Student: What surface does the binder cover? The target is a DUF3127 domain-containing protein from Verrucomicrobiota, possibly just one domain of it.

Target sequence: MSQSYELTGTLKKLFDTQTFASGFTKREFVVEVPDGNYPQMIKFESVKDKIAQLDSLSIGDEVKVQFDIRGNEYKERFYVNLNAWRIERASGETSAAPAPSGGQKVNSSMDAAFDNEPDESDDIPF

Starting design, a 71-residue minibinder: SLYEARQALRRLIRTLKRDVREVGAMIARAQRELARLGGDSPRLKRRIDNLQHLESFIFSEYQEARAKLAQ

Predicted starting complex, target first:
């Protein structure tokens, strides 16, 4: 049984949905959490069917996020994800638009982004 | 130097791209094995889930590295 966590903050950023070749999908977002003089910008991800929960949220909404912590090691690098399995508006009220306003929707195939890298000029303007 | 820093970043981008592809292949193999067992393996389900989150994080680092190099 995994440990579950919860926090409340202000939705600061919504990223576009990313789809992977395996069919796995994710959408990242950032929540600002007050911490005295140094607000914390915490990045979460929602995956698969949980992504739909973000569709009704707008930048500036106060949200409650329920999440678990996923850790991985690969090639001696250590990775951690904050996996949000539930996110909802904490105040229960908003006049905000139903669609995210801060991001551009780009649902690109990762295969198109990755397929070949014979030289670096393809990806990088110099 | 700026040239050396940009070249190191290009090498990192290539490494991250390869790592994402490798993890993606591991996911695909585990998904085929799970299907062969009729979807009845909690161990494989956990492995796939862990690999998917790993793929996600490495891809995020790849995107950040590309954005930095574009500056």
């Amino acid at each position: 049984m995994s440990q579950s966590y919860e926090l409340t903050g202000t939705l600061k950023k919504l990223f576009d949905t990313q789809t992977f070749a395996s069919g796995f999908t994710k959408r990242e977002f950032v929540v600002e959490v007050p911490d005295g003089n140094y607000p914390q910008m915490i990045k979460f991800e929602s995956v698969k069917d949980k992504i739909a929960q973000l569709d009704s949220l707008s930048i500036g909404d106060e949200v409650k996020v329920q999440f678990d912590i996923r850790g991985n090691e690969y090639k001696e690098r250590f990775y951690v994800n904050l996996n949000a399995w539930r996110i909802e508006r904490a105040s229960g009220e908003t006049s905000a638009a139903p669609a995210p306003s801060g991001g551009q929707k780009v649902n690109s195939s990762m295969d198109a982004a990755f397929d070949n890298e014979p030289d670096e000029s393809d990806d990088i303007p110099f | 130097s700026l040239y050396e820093a940009r070249q190191a970043l290009r090498r990192l981008i290539r490494t991250l791209k390869r790592d994402v592809r490798e993890v993606g292949a591991m996911i695909a193999r585990a998904q085929r094995e799970l299907a062969r067992l009729g979807g009845d393996s909690p161990r494989l389900k956990r492995r796939i889930d862990n690999l998917q989150h790993l793929e996600s994080f490495i891809f995020s680092e790849y995107q950040e590295a590309r954005a930095k190099l574009a500056q």

Tutor: Its two helices cover strands bearing aromatic and charged side chains, including the target's Phe20, Tyr74 and Tyr79, plus nearby loops and a helix carrying Phe114. All the structures and outcomes here are computational predictions, not measurements.

Student: The starting design is our first running best. Imagine it with only Val23→Phe, in the first helix. How would affinity compare?

Tutor: Predicted affinity is lower. Both side chains rest against the target's Tyr74, but the binder's Glu22 loses its hydrogen bond to Tyr74 and its salt bridge to the target's Lys75. The larger ring may displace its neighbour.

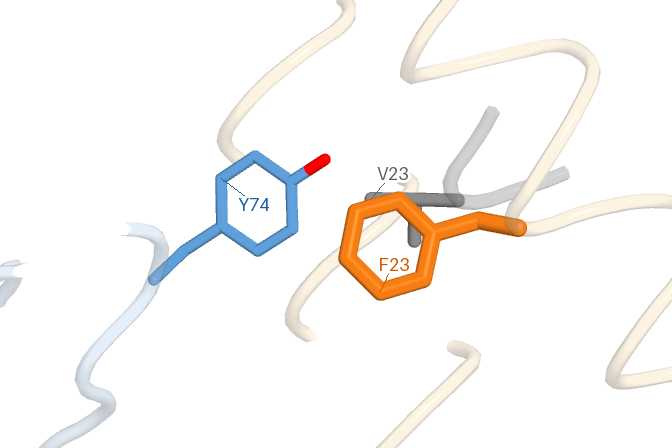
Val23→Phe beside the target's Tyr74, with the old side chain gray, the new one orange and target residues blue. The close-ups each come from a single predicted structure, whose polar contacts are dashed; the text counts only contacts that most of the models share.

Student: After Arg10→Met and Phe59→Leu, how well does it bind?

Tutor: About as well in the prediction, so neither stays. Methionine trades a salt bridge with the target's Glu120 for packing against Pro118. Leucine, in the second helix, keeps the target's Phe20 but loses Gln18 and Phe114.

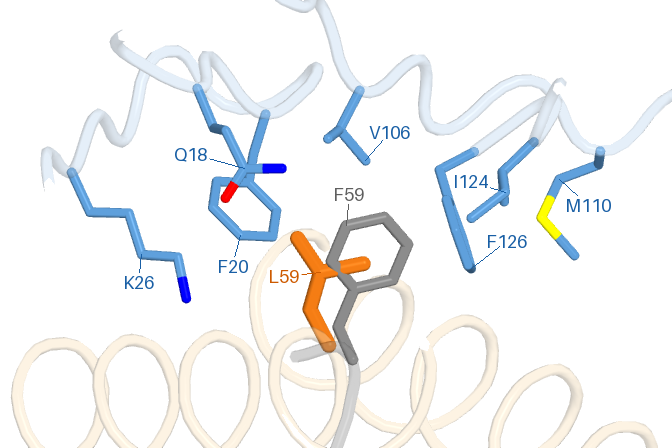
Phe59→Leu with target residues including Gln18, Phe20 and Met110.

Student: Is Val20→Thr with Phe57→Tyr worth synthesizing for tighter binding?

Tutor: Probably not; predicted binding is unchanged. Threonine, similar in shape to valine, keeps the target's Phe114 and adds Met110. Tyrosine lies against the target's Tyr79, Val80 and Asn81, just as phenylalanine does.

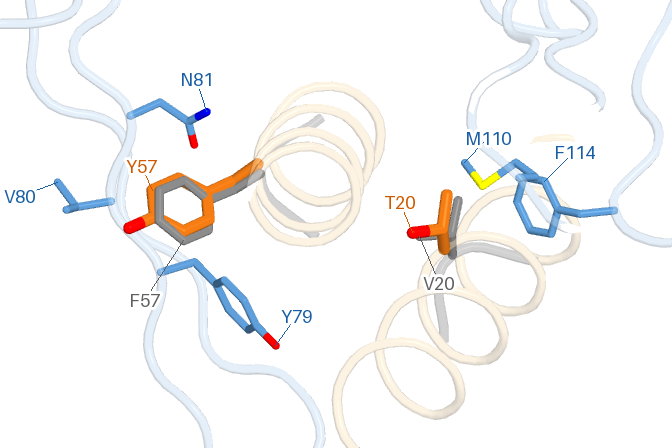
Phe57→Tyr and Val20→Thr with the target's Tyr79, Val80, Asn81, Met110 and Phe114.

Student: How would affinity compare with Arg21→Asn and Arg66→Met?

Tutor: It is predicted to be comparable. Neither position holds a steady contact before or after, although the binder's Val20 and Phe59 slip off the target's Phe114.

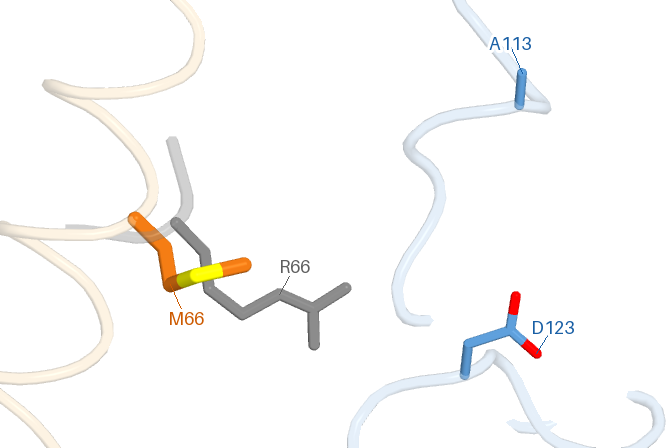
Arg66→Met with the target's Ala113 and Asp123.

Student: How well does it bind after Glu64→Arg?

Tutor: It is expected to bind about as well. A salt bridge with the target's Lys43 becomes a meeting of like charges. Either that bridge matters little, or new contacts compensate, such as the binder's Tyr62 hydrogen bonding to the target's Glu117.

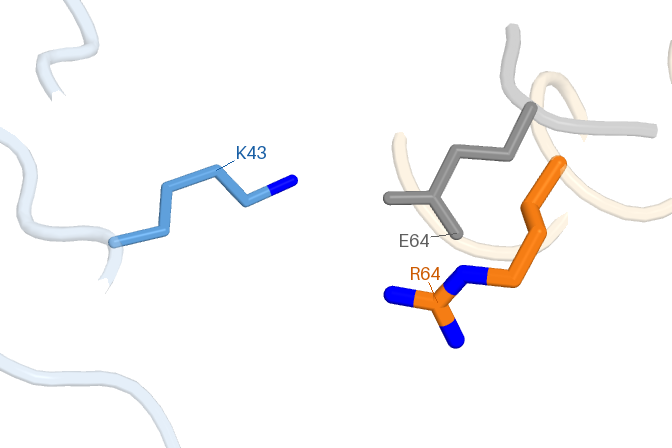
Glu64→Arg beside the target's Lys43.

Student: Would Leu54→Phe with Ser56→Tyr be worth making?

Tutor: No, it is predicted to bind far worse, and the complex can't be placed with confidence. In the running best, Leu54 nestles against the target's Asn72, Tyr74 and Tyr79, while Ser56 hydrogen bonds to its Lys26 and Glu45. Either added ring could overcrowd this close-fitting face.

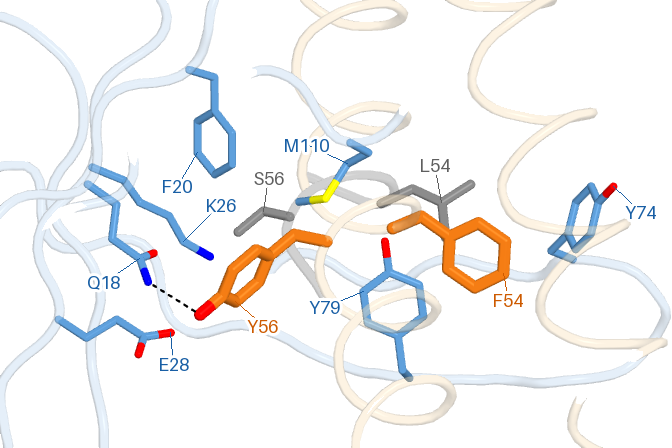
Ser56→Tyr and Leu54→Phe with target residues including Lys26, Tyr74 and Tyr79.

Student: Suppose the next round changes only Asp49→Thr. What happens to affinity?

Tutor: The prediction is roughly unchanged. Aspartate forms a salt bridge with the target's Arg70, whereas neutral threonine only grazes Arg70 and Lys48. That charge pair seems dispensable.

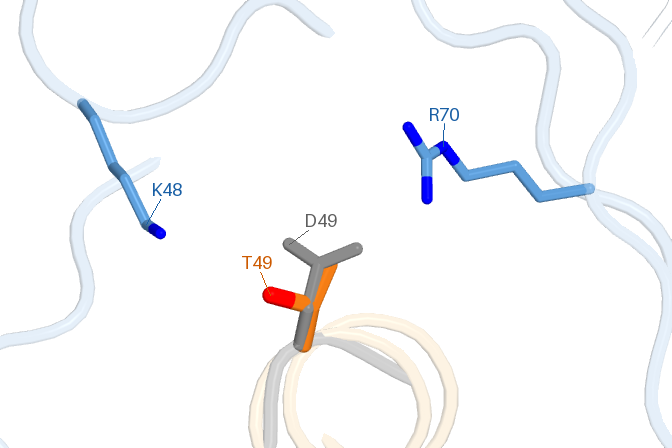
Asp49→Thr with the target's Lys48 and Arg70, the old binder overlaid on the new pose.

Student: And binding after Ile27→Val?

Tutor: Modelled binding is much as before. Both side chains just brush the target's Ser22, so trimming one carbon presumably costs little. The starting design remains the running best.

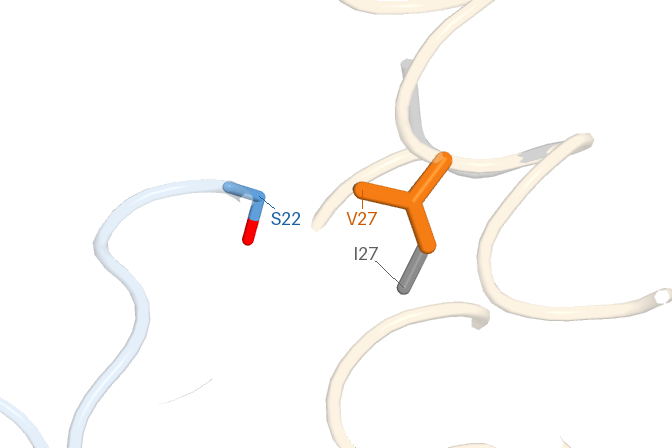
Ile27→Val near the target's Ser22.

Student: Is Glu55→Gln with Glu64→Ser worth synthesizing?

Tutor: Yes, predicted binding is far better, and this becomes the running best. Glu55 presses against the target's Phe20, while glutamine only skims Phe20 and Met110. Ser64 gives up the bridge to the target's Lys43. Elsewhere, the binder's Gln31 and Gln52 gain hydrogen bonds to the target's Ser22, and the binder's His53 meets Phe24. Removing a charge beside hydrophobic residues may help, but neither edit can take the credit alone.

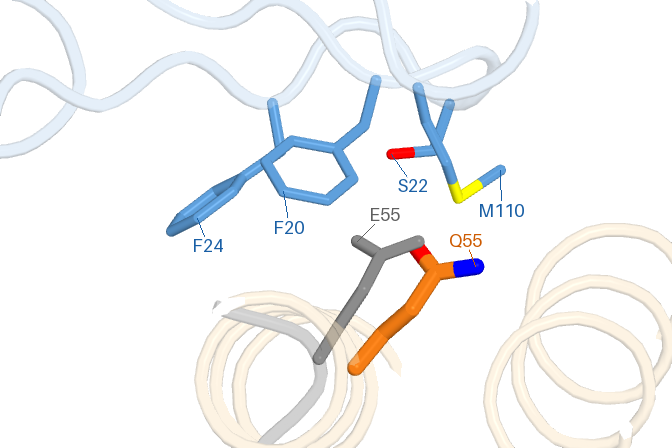
Glu55→Gln with the target's Phe20, Ser22, Phe24 and Met110.

Student: Imagine adding Arg21→Tyr and Gln52→Trp. How would affinity compare?

Tutor: It is predicted to be far lower. Tyrosine packs against the target's Phe114 and Phe126, where arginine only grazes the latter, and tryptophan retains glutamine's contacts with Ser22 and Phe24. But the binder's His53 and Ser56 lose the target's Phe24, and its Met26 loses Tyr74. The added bulk may pry neighbours away.

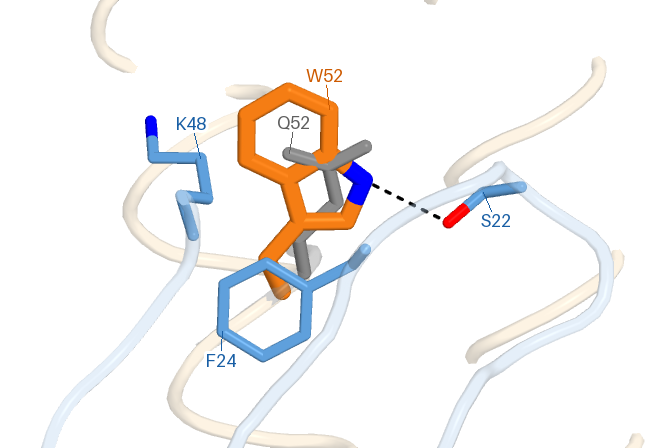
Gln52→Trp with the target's Ser22, Phe24 and Lys48.

Student: After Arg10→Gln, how well does it bind?

Tutor: About as well, by the prediction. Arginine now leans on the target's Asp122, and glutamine instead hydrogen bonds to Asp123. Such shifting partners suggest a loose contact.

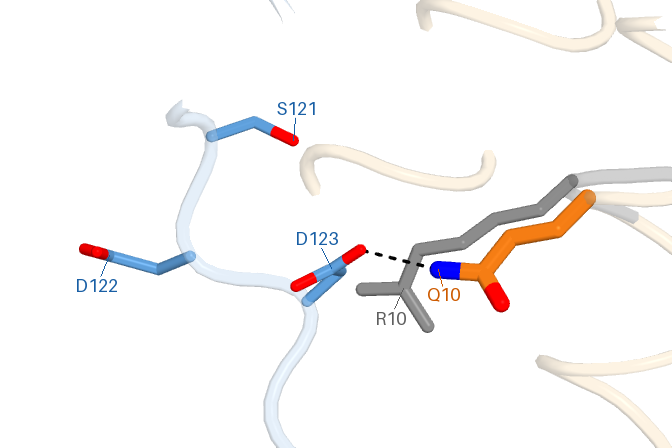
Arg10→Gln with the target's Ser121, Asp122 and Asp123.

Student: Should I make Arg10→Leu with Asp19→Glu for tighter binding?

Tutor: No, it is predicted to bind worse. Leucine swaps the target's Asp122 for Ile124. Glutamate stays against the target's Tyr74 but moves its salt bridge from Lys75 to Arg77. This round can't separate their effects.

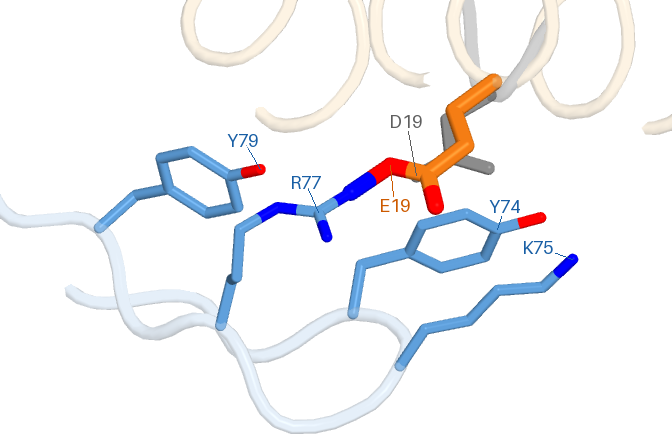
Asp19→Glu with the target's Tyr74, Lys75, Arg77 and Tyr79.

Student: Where would Gln52→Thr and Ser60→Tyr leave affinity?

Tutor: Far lower in the prediction, with no reliable bound arrangement. Gln52 normally contacts the target's Ser22 and Phe24, and Ser60 hydrogen bonds to its Glu28. Threonine may be too short, tyrosine too large, or both.

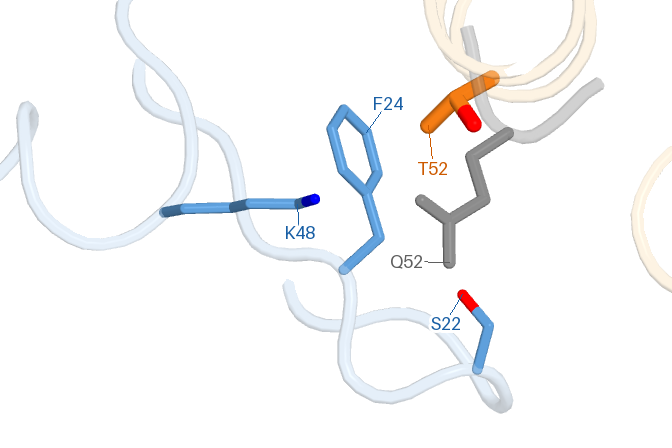
Gln52→Thr with the target's Ser22, Phe24 and Lys48.

Student: How well does it bind after Asp19→Glu alone?

Tutor: It is expected to bind less well, so this edit suffices for a loss. The bridge again moves from the target's Lys75 to Arg77, and the binder's Met26 and Phe59 lose the target's Tyr74 and Gln18, respectively. The charge is identical, so the extra length seems responsible.

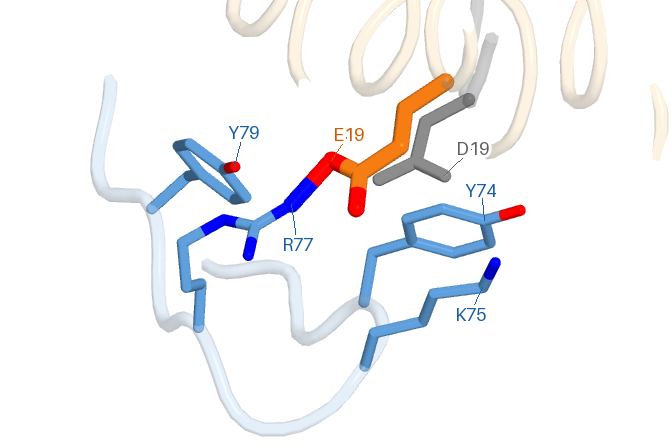
Asp19→Glu on its own, with the target's Tyr74, Lys75, Arg77 and Tyr79.

Student: Is Glu22→Phe worth synthesizing?

Tutor: No, predicted binding is far worse. Glutamate hydrogen bonds to the target's Tyr74 and pairs with Lys75. Phenylalanine can do neither and finds no steady partner. The binder shifts and sheds contacts in both helices, suggesting that Glu22 anchors it.

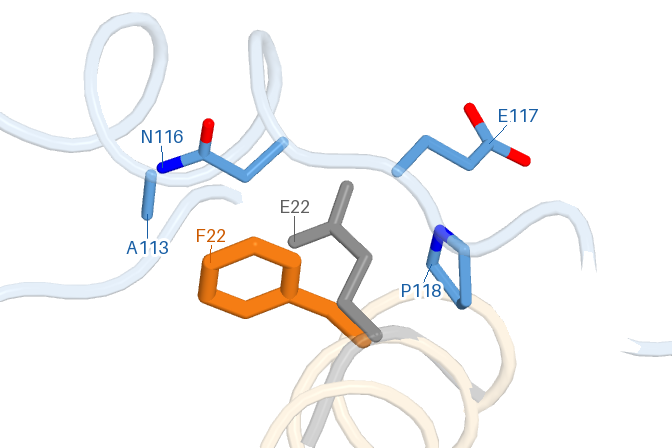
Glu22→Phe with the target's Ala113, Asn116, Glu117 and Pro118, the old binder overlaid on the new pose.

Student: Picture the running best with just Phe57→Ser. How would affinity compare?

Tutor: Predicted affinity is higher, and the edit stays. Phenylalanine lies against the target's Arg70, Asn72, Tyr79 and Asn81. Serine keeps Tyr79 and hydrogen bonds to Asn81. The binder's Glu61 gains a hydrogen bond to Tyr79 and its Asp19 a bridge to Arg77, though Ser60 loses the target's Glu28. This largely polar patch may suit a small hydroxyl side chain better than a ring.

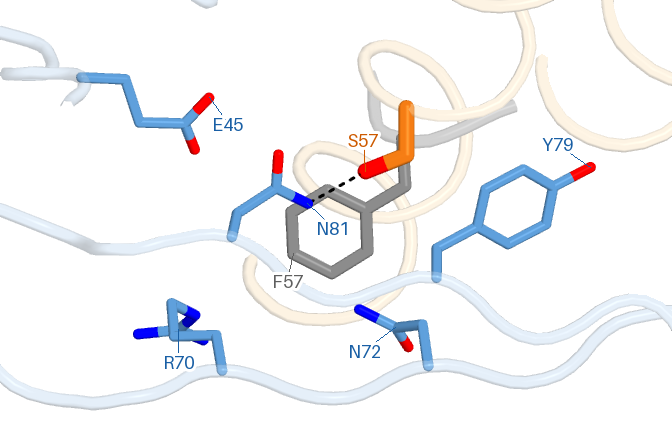
Phe57→Ser with the target's Glu45, Arg70, Asn72, Tyr79 and Asn81.

Student: After Ile27→Leu and Phe59→Tyr, how well does it bind?

Tutor: Computed binding is about the same, so neither is kept. Leucine sits more firmly against the target's Ser22. Tyrosine loses the target's Ala113 but preserves the hydrophobic packing with Phe20, Met110 and Phe114.

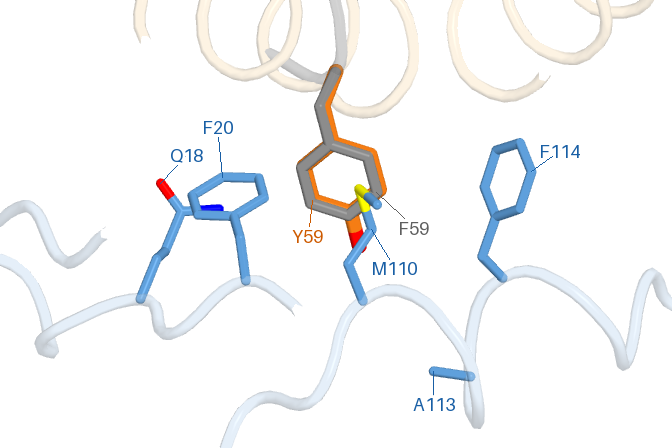
Phe59→Tyr with the target's Gln18, Phe20, Met110, Ala113 and Phe114.

Student: Would Asp19→Glu with Phe59→Asn be worth making?

Tutor: No, its predicted binding is weaker. Aspartate bridges both Lys75 and Arg77 on the target, glutamate only Arg77. Asparagine keeps the target's Phe20 and hydrogen bonds to Gln18, but loses Met110, Ala113 and Phe114. Since Asp19→Glu is unfavorable alone, asparagine's share is unclear.

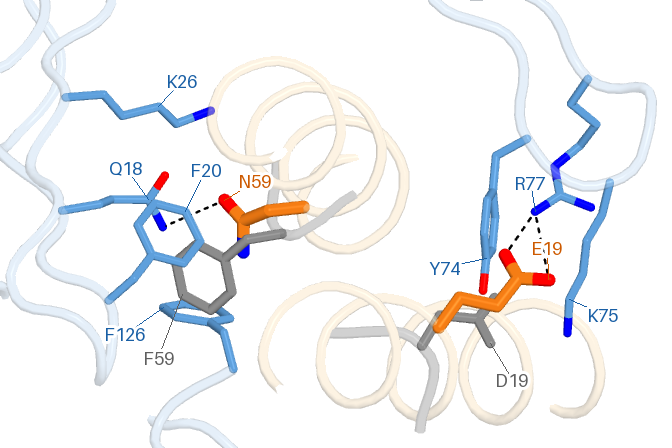
Phe59→Asn and Asp19→Glu with target residues including Gln18, Phe20, Lys75 and Arg77.

Student: How would affinity compare with Tyr3→Ala and Gln63→Met?

Tutor: It is predicted to be comparable, and neither stays. Alanine drops a faint contact with the target's Ile124, and methionine trades a hydrogen bond to Gln18 for a light touch on Ala113. Both positions seem peripheral.

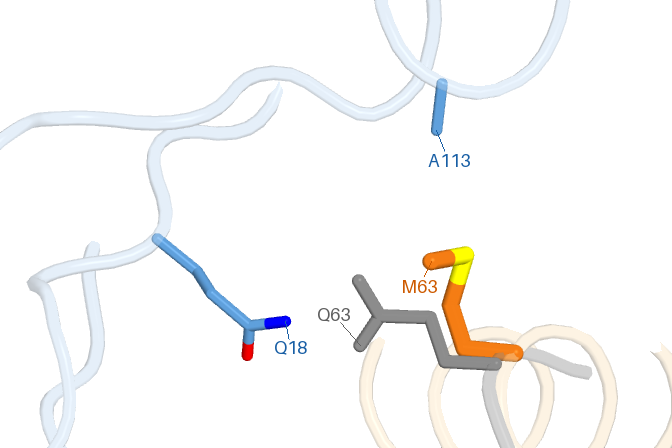
Gln63→Met with the target's Gln18 and Ala113.

Student: Which design is best overall?

Tutor: The one carrying Glu55→Gln, Phe57→Ser and Glu64→Ser. It is predicted to bind far better than the start, with a confidently modelled interface.

Final sequence: SLYEARQALRRLIRTLKRDVREVGAMIARAQRELARLGGDSPRLKRRIDNLQHLQSSIFSEYQSARAKLAQ

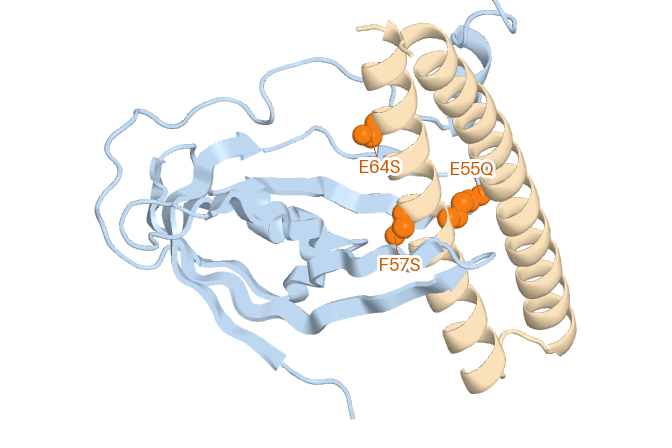
The final complex, target pale blue and binder pale orange, with side chains that differ from the start as orange spheres.

Student: So what does this target want from a binder?

Tutor: The predictions favor two acidic side chains in the binder's first helix, Asp19 and Glu22, facing the target's Tyr74 and Lys75, with a compact Val23 alongside. In the second helix, they favor a small, polar Ser57 by the target's Asn81, and neutral Gln55 and Ser64 as a pair.

The binder's Leu54 and Ile58 supply hydrophobic packing against the target's Tyr74 and Tyr79. Its Phe59 covers the target's Phe20, Met110 and Phe114, though tyrosine or leucine appears tolerated. Binder positions 10, 27 and 49 look forgiving.

The predictions argue against lengthening the binder's Asp19 or putting phenylalanine at 22 or 23. They also suggest keeping Gln52, Leu54, Ser56 and Ser60, with the caveat that these change only in pairs: every such pair adds aromatic bulk and is predicted to bind far worse.